Editing an antibody Fv against VacJ

The target was VacJ from Phaeodactylibacter, possibly a single domain of it: MDFYKINRTALVVKPKPALIEWANEVFPEQPLDYADMDQHDEADIFLLPDFEDVEDVLSHLKANVEDLLSVLLEGWSLDENDWPETLDWALFERFYDYHVETMVTDTIEED

The starting Fv and first reference, numbered sequentially along each chain: VH: QVQLVQSGAEVKKPGSSVKVSCKASGYKFTSLPIHWVRQAPGQGLEWMGWINPKNDDTQYNEKFKGRVTITADKSTSTAYMELSSLRSEDTAVYYCARGWFLFAYWGQGTTVTVSS VL: DIQMTQSPSSLSASVGDRVTITCKASQNVGRNLAWYQQKPGKAPKSLISSANRLQSGVPSRFSGSGSGTDFTLTISSLQPEDFATYFCQQGFSMPLTFGQGTKVEIK

A model of the two together, with the target as the first chain:
């Protein structure tokens, strides 16, 4: 196995119970229980550009939160009429826990 | 209500170009990408490319490399797909669709017929 | 490119029948799979996203299952309005690709 350090920032997002409550409101015939979910299967990782500071990462995420939420919510419903009306940072923090990692190693040589 | 309305049917000669429009309404045009997908008679669906109207970023299926151009006009909330050097095998219904990776809303389709 | 292969290419069924359509991806796509219904002369209509999430307004007789490479669309009790062509689509990587379609015809 080989190891390739990359200059990227990893954003890890994980569902919070409020996201599952929303999903159950939209799809009441297929209810989910947050306590029974394998959060590993519902977590997403986004490889962002390299940033000098964590504060710059946060500013970048806040400036692009509408896109970030629309990508995540598209995985739940293709109809934006099912989505919350306002896709803002408050909604992101209500639906997701997140953390940022700056030491990223790829085990596949990039083509 | 979200709606994608496409331009009308076209009959073209081989070697010419076609430009199909897709006018979006019922949502903020820059909030989601527009994709172009075609369907030849009796065939499956074939992804051609997409545009993010927020920043005009595009990506094309390599099968159409050099022949397809996708653009967007924010002032009219309209996306365009132009296919050049038309061949008879380009005869198809051309759809626009909205989404990042999966599509809830599709245009009604535009039939393009390329005949010699 | 990820190839999507549907089985069967066509089938004949009667109203009330249970219909099962399969879709196989040439590589792991996780749950990034959608199902569409298309009637002649019409644009595709989304039925299911993320392998098993029924879209709003789609009848509960439709269901999806699977992950990775093997996926199934099921219609538990076929209705007259369900005679159509069904497509799967992977949303994992570009170019986005579709199955060749399964035509469901009246017997």

Every structure and binding effect described here was predicted by computation, not measured.

1. VL Ser50→Arg. The CDR-L2 serine hydrogen-bonded to the backbone of target Gly75. The edit was predicted to be neutral and was not kept. Arginine lay against Gly75 and formed a salt bridge with target Asp44, perhaps an even trade for the lost hydrogen bond.

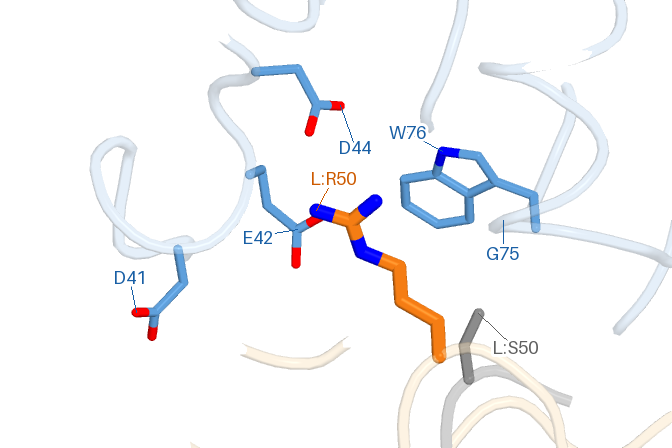
VL Ser50→Arg near target Asp44 and Gly75, with the old side chain gray, the new one orange and target residues blue. In every panel, a dashed line is a polar contact in that particular model; the discussion ignores those that don't recur across predictions.

2. VL Met94→Phe. This CDR-L3 methionine had no stable contact with the target. Predicted binding was essentially unchanged, and the reference stood. Phenylalanine made no lasting contact either, suggesting that the position lay outside the interface.

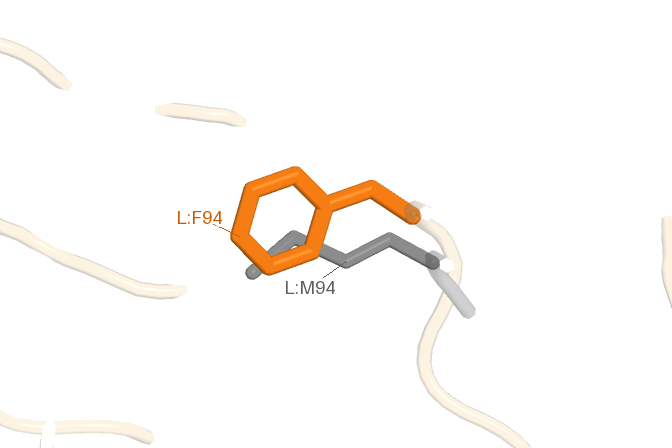
VL Met94→Phe, with no target residue close enough to draw.

3. VH Trp100→Glu. In CDR-H3, the tryptophan rested against target Asp67, Ser70, Val71 and Glu74, hydrogen-bonding to Ser70 and, through its backbone, to Glu74. Glutamate was predicted to impair binding and was discarded. The complex could not be modelled reliably, probably because a broad aromatic surface had given way to a negative charge among acidic residues.

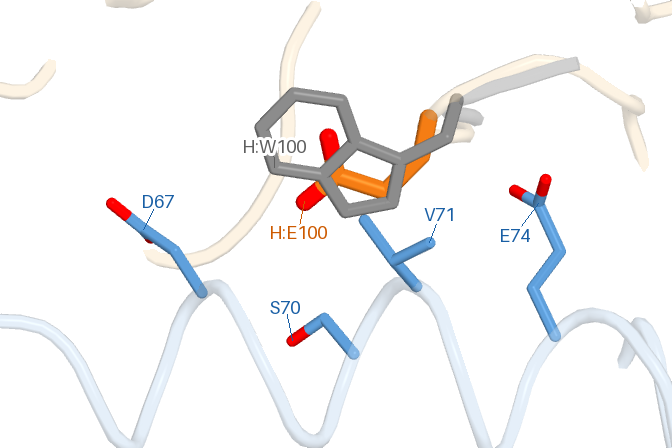
VH Trp100→Glu beside target Asp67, Ser70, Val71 and Glu74.

4. VH Thr30→Asp + VH Gly99→Asn. Thr30 in CDR-H1 had no consistent contact, while Gly99 in CDR-H3 grazed target Glu74. The pair was predicted to be deleterious and was dropped. No dependable binding arrangement emerged. Crowding at position 99 or another acid near an acidic surface could have been responsible.

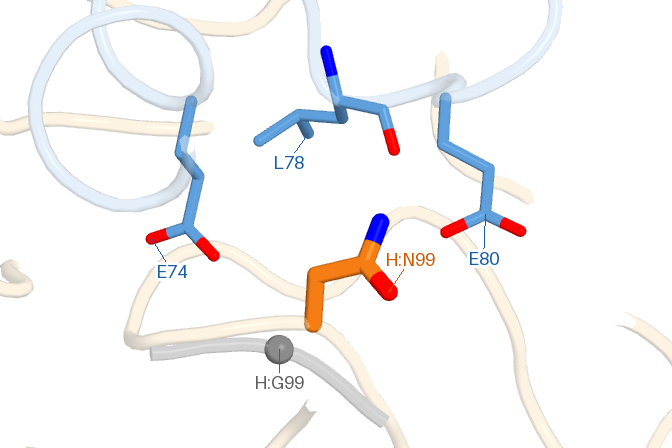
VH Gly99→Asn, overlaid on the reference pose, with target Glu74, Leu78 and Glu80.

5. VH Arg98→Ile. This CDR-H3 arginine lay against target Glu80 and formed a salt bridge with it. The prediction was neutral, and arginine stayed. The variant's placement was uncertain, however, so this was weak evidence that the salt bridge was dispensable.

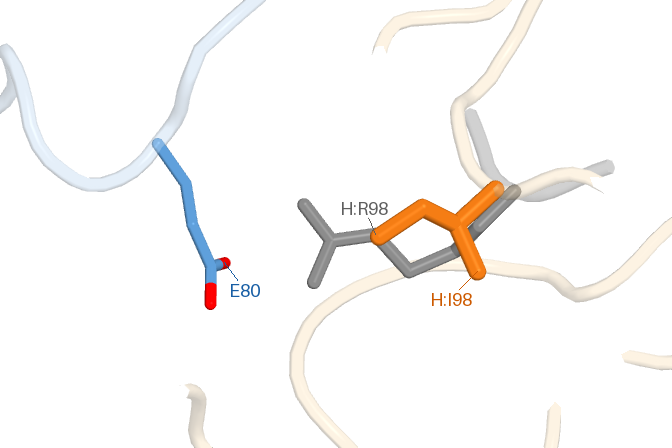
VH Arg98→Ile next to target Glu80.

6. VL Asn32→Asp + VL Asn52→Arg. Asn32 in CDR-L1 made no stable contact, and Asn52 in CDR-L2 only brushed target Gln30. Together the edits were predicted to improve binding, and the variant became the reference. Asp32 remained out of contact and Arg52 still just brushed Gln30, so the contacts did not explain the gain, and neither edit could be credited alone.

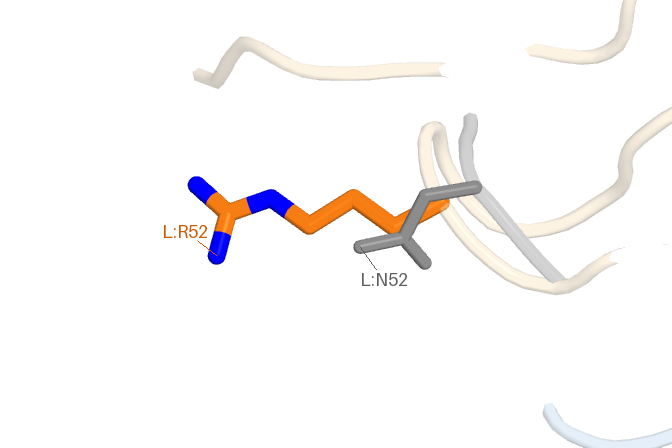
VL Asn52→Arg, with no target residue within drawing range.

7. VH Phe29→Thr. The CDR-H1 phenylalanine had no persistent target contact. Threonine was predicted to boost binding greatly and entered the reference. It sat against target Glu66, and its backbone hydrogen-bonded to target Glu80. VH Val2 now also touched Glu80, while VH Lys28 gained hydrogen bonds to Glu80 and target Asn81. Phenylalanine here usually anchors CDR-H1 in the domain core, so a smaller residue may have freed the loop to settle onto the target.

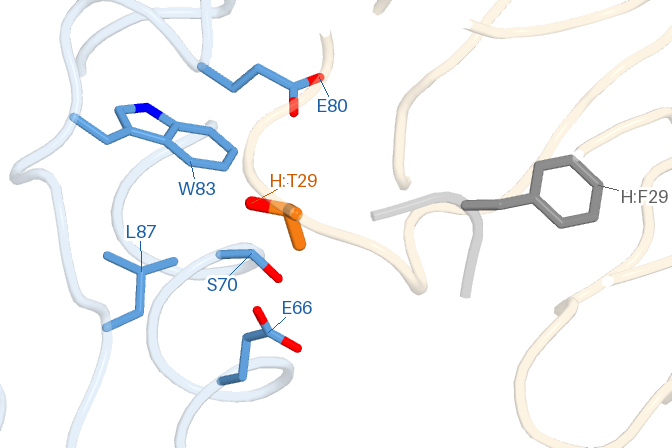
VH Phe29→Thr, with the old binder overlaid on the new pose, near target Glu66, Ser70, Glu80, Trp83 and Leu87.

8. VH Lys28→Leu. Lysine formed a salt bridge with target Glu85 and hydrogen bonds to target Glu80, Asn81 and Trp83. The edit was predicted to diminish binding and was rejected. Leucine only skimmed Glu80, Asn81 and Glu85, and the salt bridge from VL Arg31 to target Glu42 also disappeared. This polar patch apparently needed the charged amino group that leucine lacks.

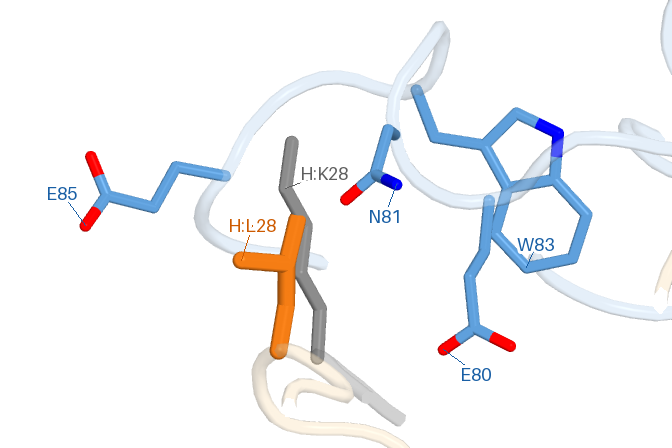
VH Lys28→Leu among target Glu80, Asn81, Trp83 and Glu85.

9. VH Trp100→Arg + VL Arg53→Leu. Trp100 covered target Asp67, Ser70 and Val71 and bonded to Ser70 and Glu74. Arg53, in CDR-L2, paired with target Glu42, bonded to the Gly75 backbone and leaned on Trp76. Predicted binding was severely impaired, and the reference stood. Arg100 kept both hydrogen bonds and the Val71 contact, but Leu53 retained only Trp76. VH Phe101, VL Arg31 and VL Ser50 also lost polar contacts. Losing the aromatic ring, the Glu42 salt bridges or both could account for this.

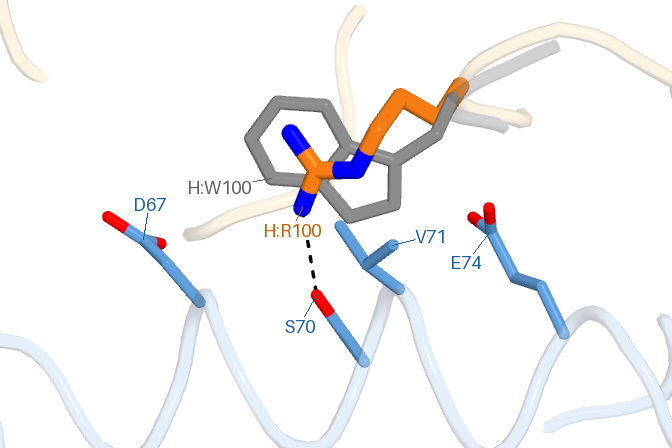
VH Trp100→Arg against target Asp67, Ser70, Val71 and Glu74.

10. VH Leu102→Pro + VL Ser50→Lys. The CDR-H3 leucine touched target Leu78 and made a backbone hydrogen bond to target Glu74; Ser50 bonded to target Gly75. This combination was predicted to be strongly deleterious and was set aside. Proline kept only the Leu78 contact, and lysine found no partner. Since position 50 had tolerated arginine, backbone strain from proline was the likelier cause, though it was not tested alone.

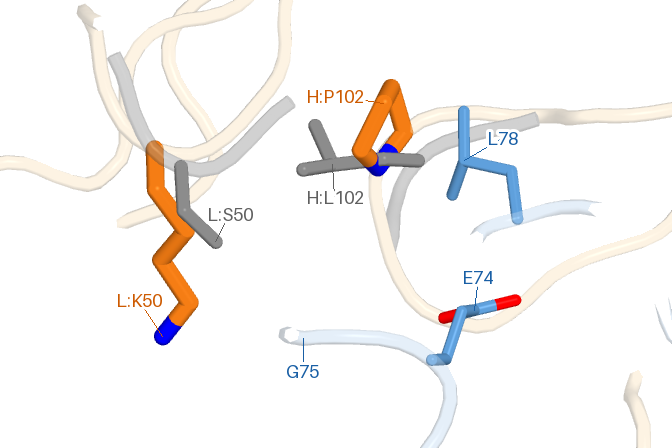
VH Leu102→Pro and VL Ser50→Lys with target Glu74, Gly75 and Leu78.

11. VH Gly99→Leu. Glycine made only glancing contact with target Glu74. A large predicted loss of binding ruled the edit out. As in trial 4, no reliable complex was obtained, suggesting that CDR-H3 needed glycine's small size or backbone freedom here.

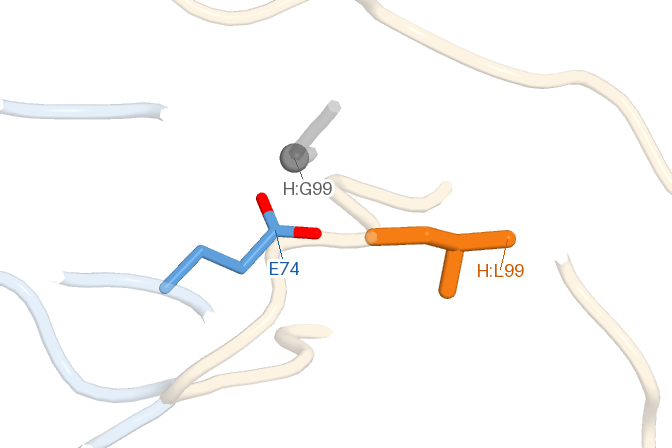
VH Gly99→Leu, overlaid on the reference pose, near target Glu74.

12. VL Ser50→Gln. Serine still held its hydrogen bond to the target Gly75 backbone. The edit was predicted to be neutral, so serine remained. Glutamine rested on Gly75 without that bond, and VH Ser31 lost its bond to target Asp67. Like arginine, it suggested that position 50 had room for longer side chains.

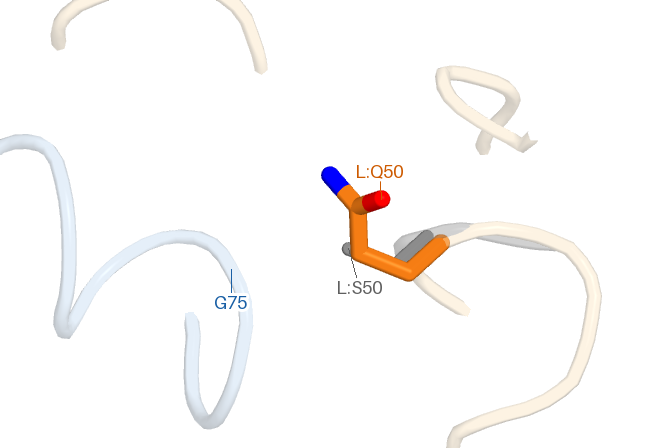
VL Ser50→Gln beside target Gly75.

13. VH Trp100→Lys + VH Tyr105→Lys. Trp100 engaged target Asp67, Ser70, Val71 and Glu74; Tyr105, also in CDR-H3, lay on target Asp79 and hydrogen-bonded to it and to Asn81. The pair was predicted to diminish binding sharply and was not adopted. The Fv could not be placed with confidence. Positive charge seemed a poor substitute for the two aromatic rings, even on this acidic surface.

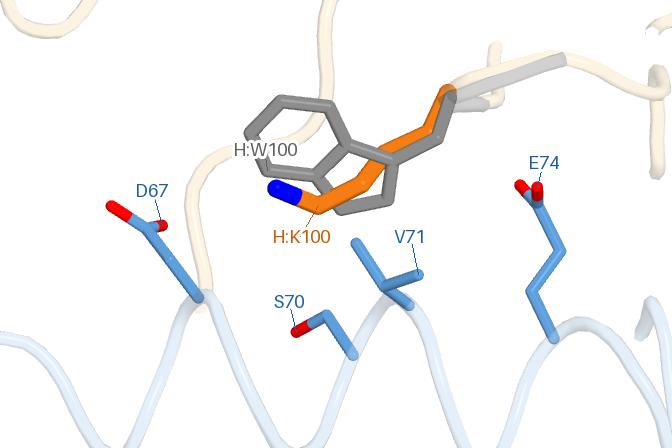
VH Trp100→Lys near target Asp67, Ser70, Val71 and Glu74.

14. VH Ser31→Phe + VH Leu102→Ile. Ser31 in CDR-H1 hydrogen-bonded to target Asp67, and Leu102 contacted target Glu74 and Leu78. The edits were predicted to impair binding, leaving the reference in place. Isoleucine preserved both contacts and VL Arg31 gained a salt bridge to target Asp41, but phenylalanine made no stable contact. Replacing the small polar serine was a plausible cause, although isoleucine's branching may have contributed.

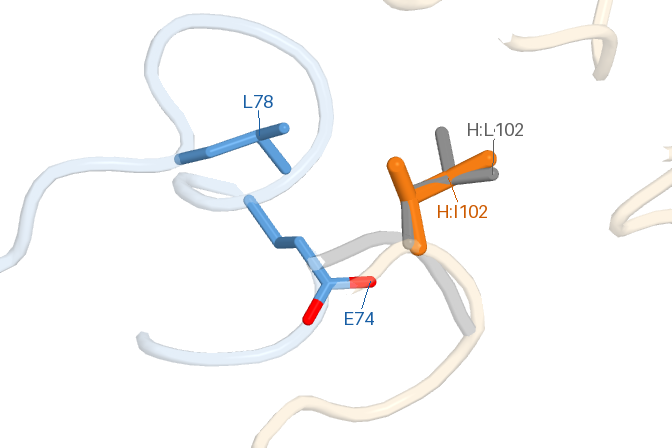
VH Leu102→Ile with target Glu74 and Leu78.

15. VH Gly26→Ala. This CDR-H1 glycine just reached target Asn81. Alanine was predicted to be highly deleterious and was discarded. It made no lasting contact, and although VH Thr30 now touched target Glu66, VH Lys28 lost its backbone bond to target Glu80 and its hold on Asn81. Glycine probably allowed a loop conformation that positioned Lys28.

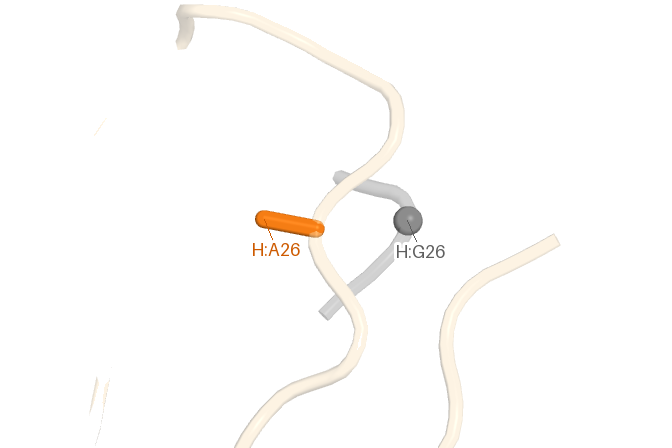
VH Gly26→Ala, with no target residue near enough to show.

16. VH Thr30→Val. Threonine lightly touched target Glu66. No appreciable change in binding was predicted, and the edit was not kept. Valine, similar in shape, made the same faint contact, though VH Thr29 lost its backbone bond to target Glu80. The hydroxyl at position 30 apparently contributed little.

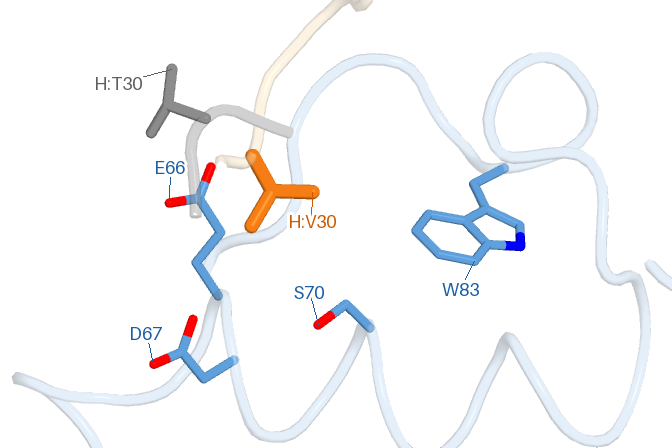
VH Thr30→Val near target Glu66, Asp67, Ser70 and Trp83.

17. VH Tyr105→Asn + VL Leu54→Asn. Tyr105 bonded to target Asp79 and Asn81, while Leu54 in CDR-L2 grazed target Phe27 and Gln30. The net effect was predicted to be neutral, and the reference stood. Asn105 lost the tyrosine's contacts and VH Lys28 lost several of its own, but Asn54 lay against Gln30 and hydrogen-bonded to it. Gains and losses may have cancelled.

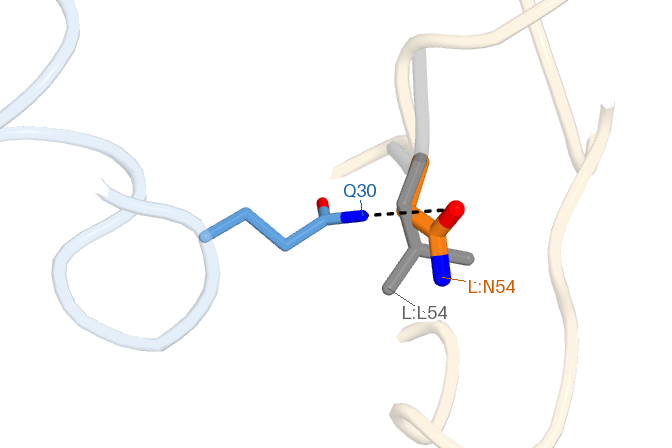
VL Leu54→Asn beside target Gln30.

18. VH Leu102→Ala. Leucine touched target Leu78 and bonded through its backbone to target Glu74. The edit was predicted to be beneficial and was carried forward. Alanine kept the Leu78 contact without the hydrogen bond. VH Lys28 gained contacts with target Glu80 and Glu85 while loosening from Asn81, and VH Trp100 drew away from target Asp67. Less bulk may have let the loops seat better.

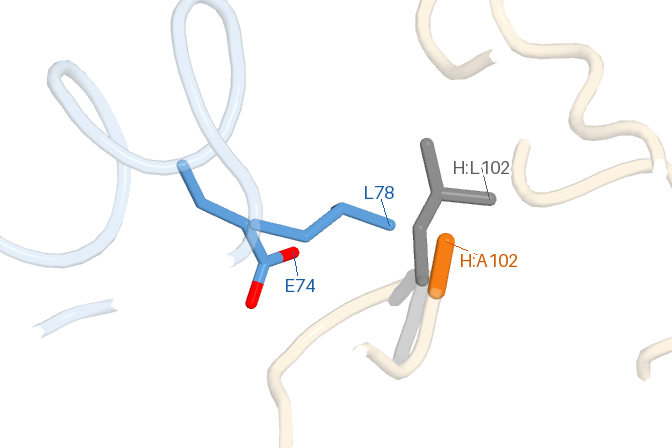
VH Leu102→Ala with target Glu74 and Leu78.

The best design carried VH Phe29→Thr + VH Leu102→Ala + VL Asn32→Asp + VL Asn52→Arg. It had a confidently modelled interface and was predicted to bind far better than the start. Its sequence was: VH: QVQLVQSGAEVKKPGSSVKVSCKASGYKTTSLPIHWVRQAPGQGLEWMGWINPKNDDTQYNEKFKGRVTITADKSTSTAYMELSSLRSEDTAVYYCARGWFAFAYWGQGTTVTVSS VL: DIQMTQSPSSLSASVGDRVTITCKASQNVGRDLAWYQQKPGKAPKSLISSARRLQSGVPSRFSGSGSGTDFTLTISSLQPEDFATYFCQQGFSMPLTFGQGTKVEIK

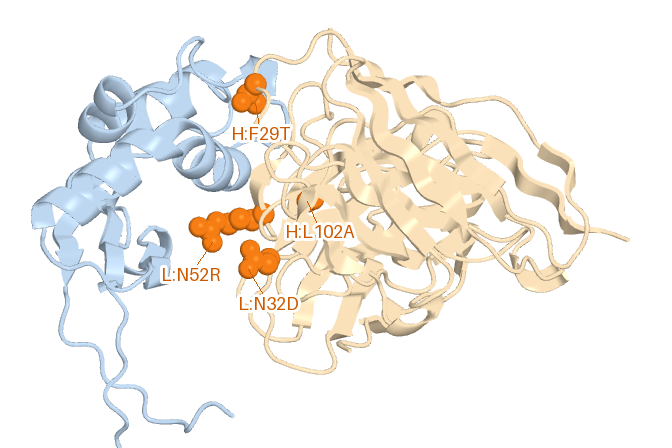
The final complex, with the target pale blue, the binder pale orange and side chains that differ from the start as orange spheres.

Against this acidic target, the predictions favored an aromatic anchor surrounded by well-placed polar and basic groups. VH Trp100 covered target Ser70, Val71 and Glu74, and every variant with a charged replacement fared worse. Small side chains, VH Ala102 and Ala104, met target Leu78. In CDR-H1, the predictions favored small, polar VH Thr29 at target Glu66 and Glu80, VH Lys28 near target Glu80 and Glu85, and probably VH Ser31 at target Asp67. In the final model, VL Arg31, Arg52 and Arg53 all paired with target Glu42, while VH Lys54 paired with target Glu66 and Asp67, though most of these were not tested singly.

The predictions argued against replacing VH Gly26 or Gly99, against hydrophobic residues in place of VH Lys28 and, less certainly, against the same at VL Arg53 or proline at VH 102. Added positive charge was not enough in itself, and the single edits at VL 50, VL 94 and VH 30 brought no predicted gain.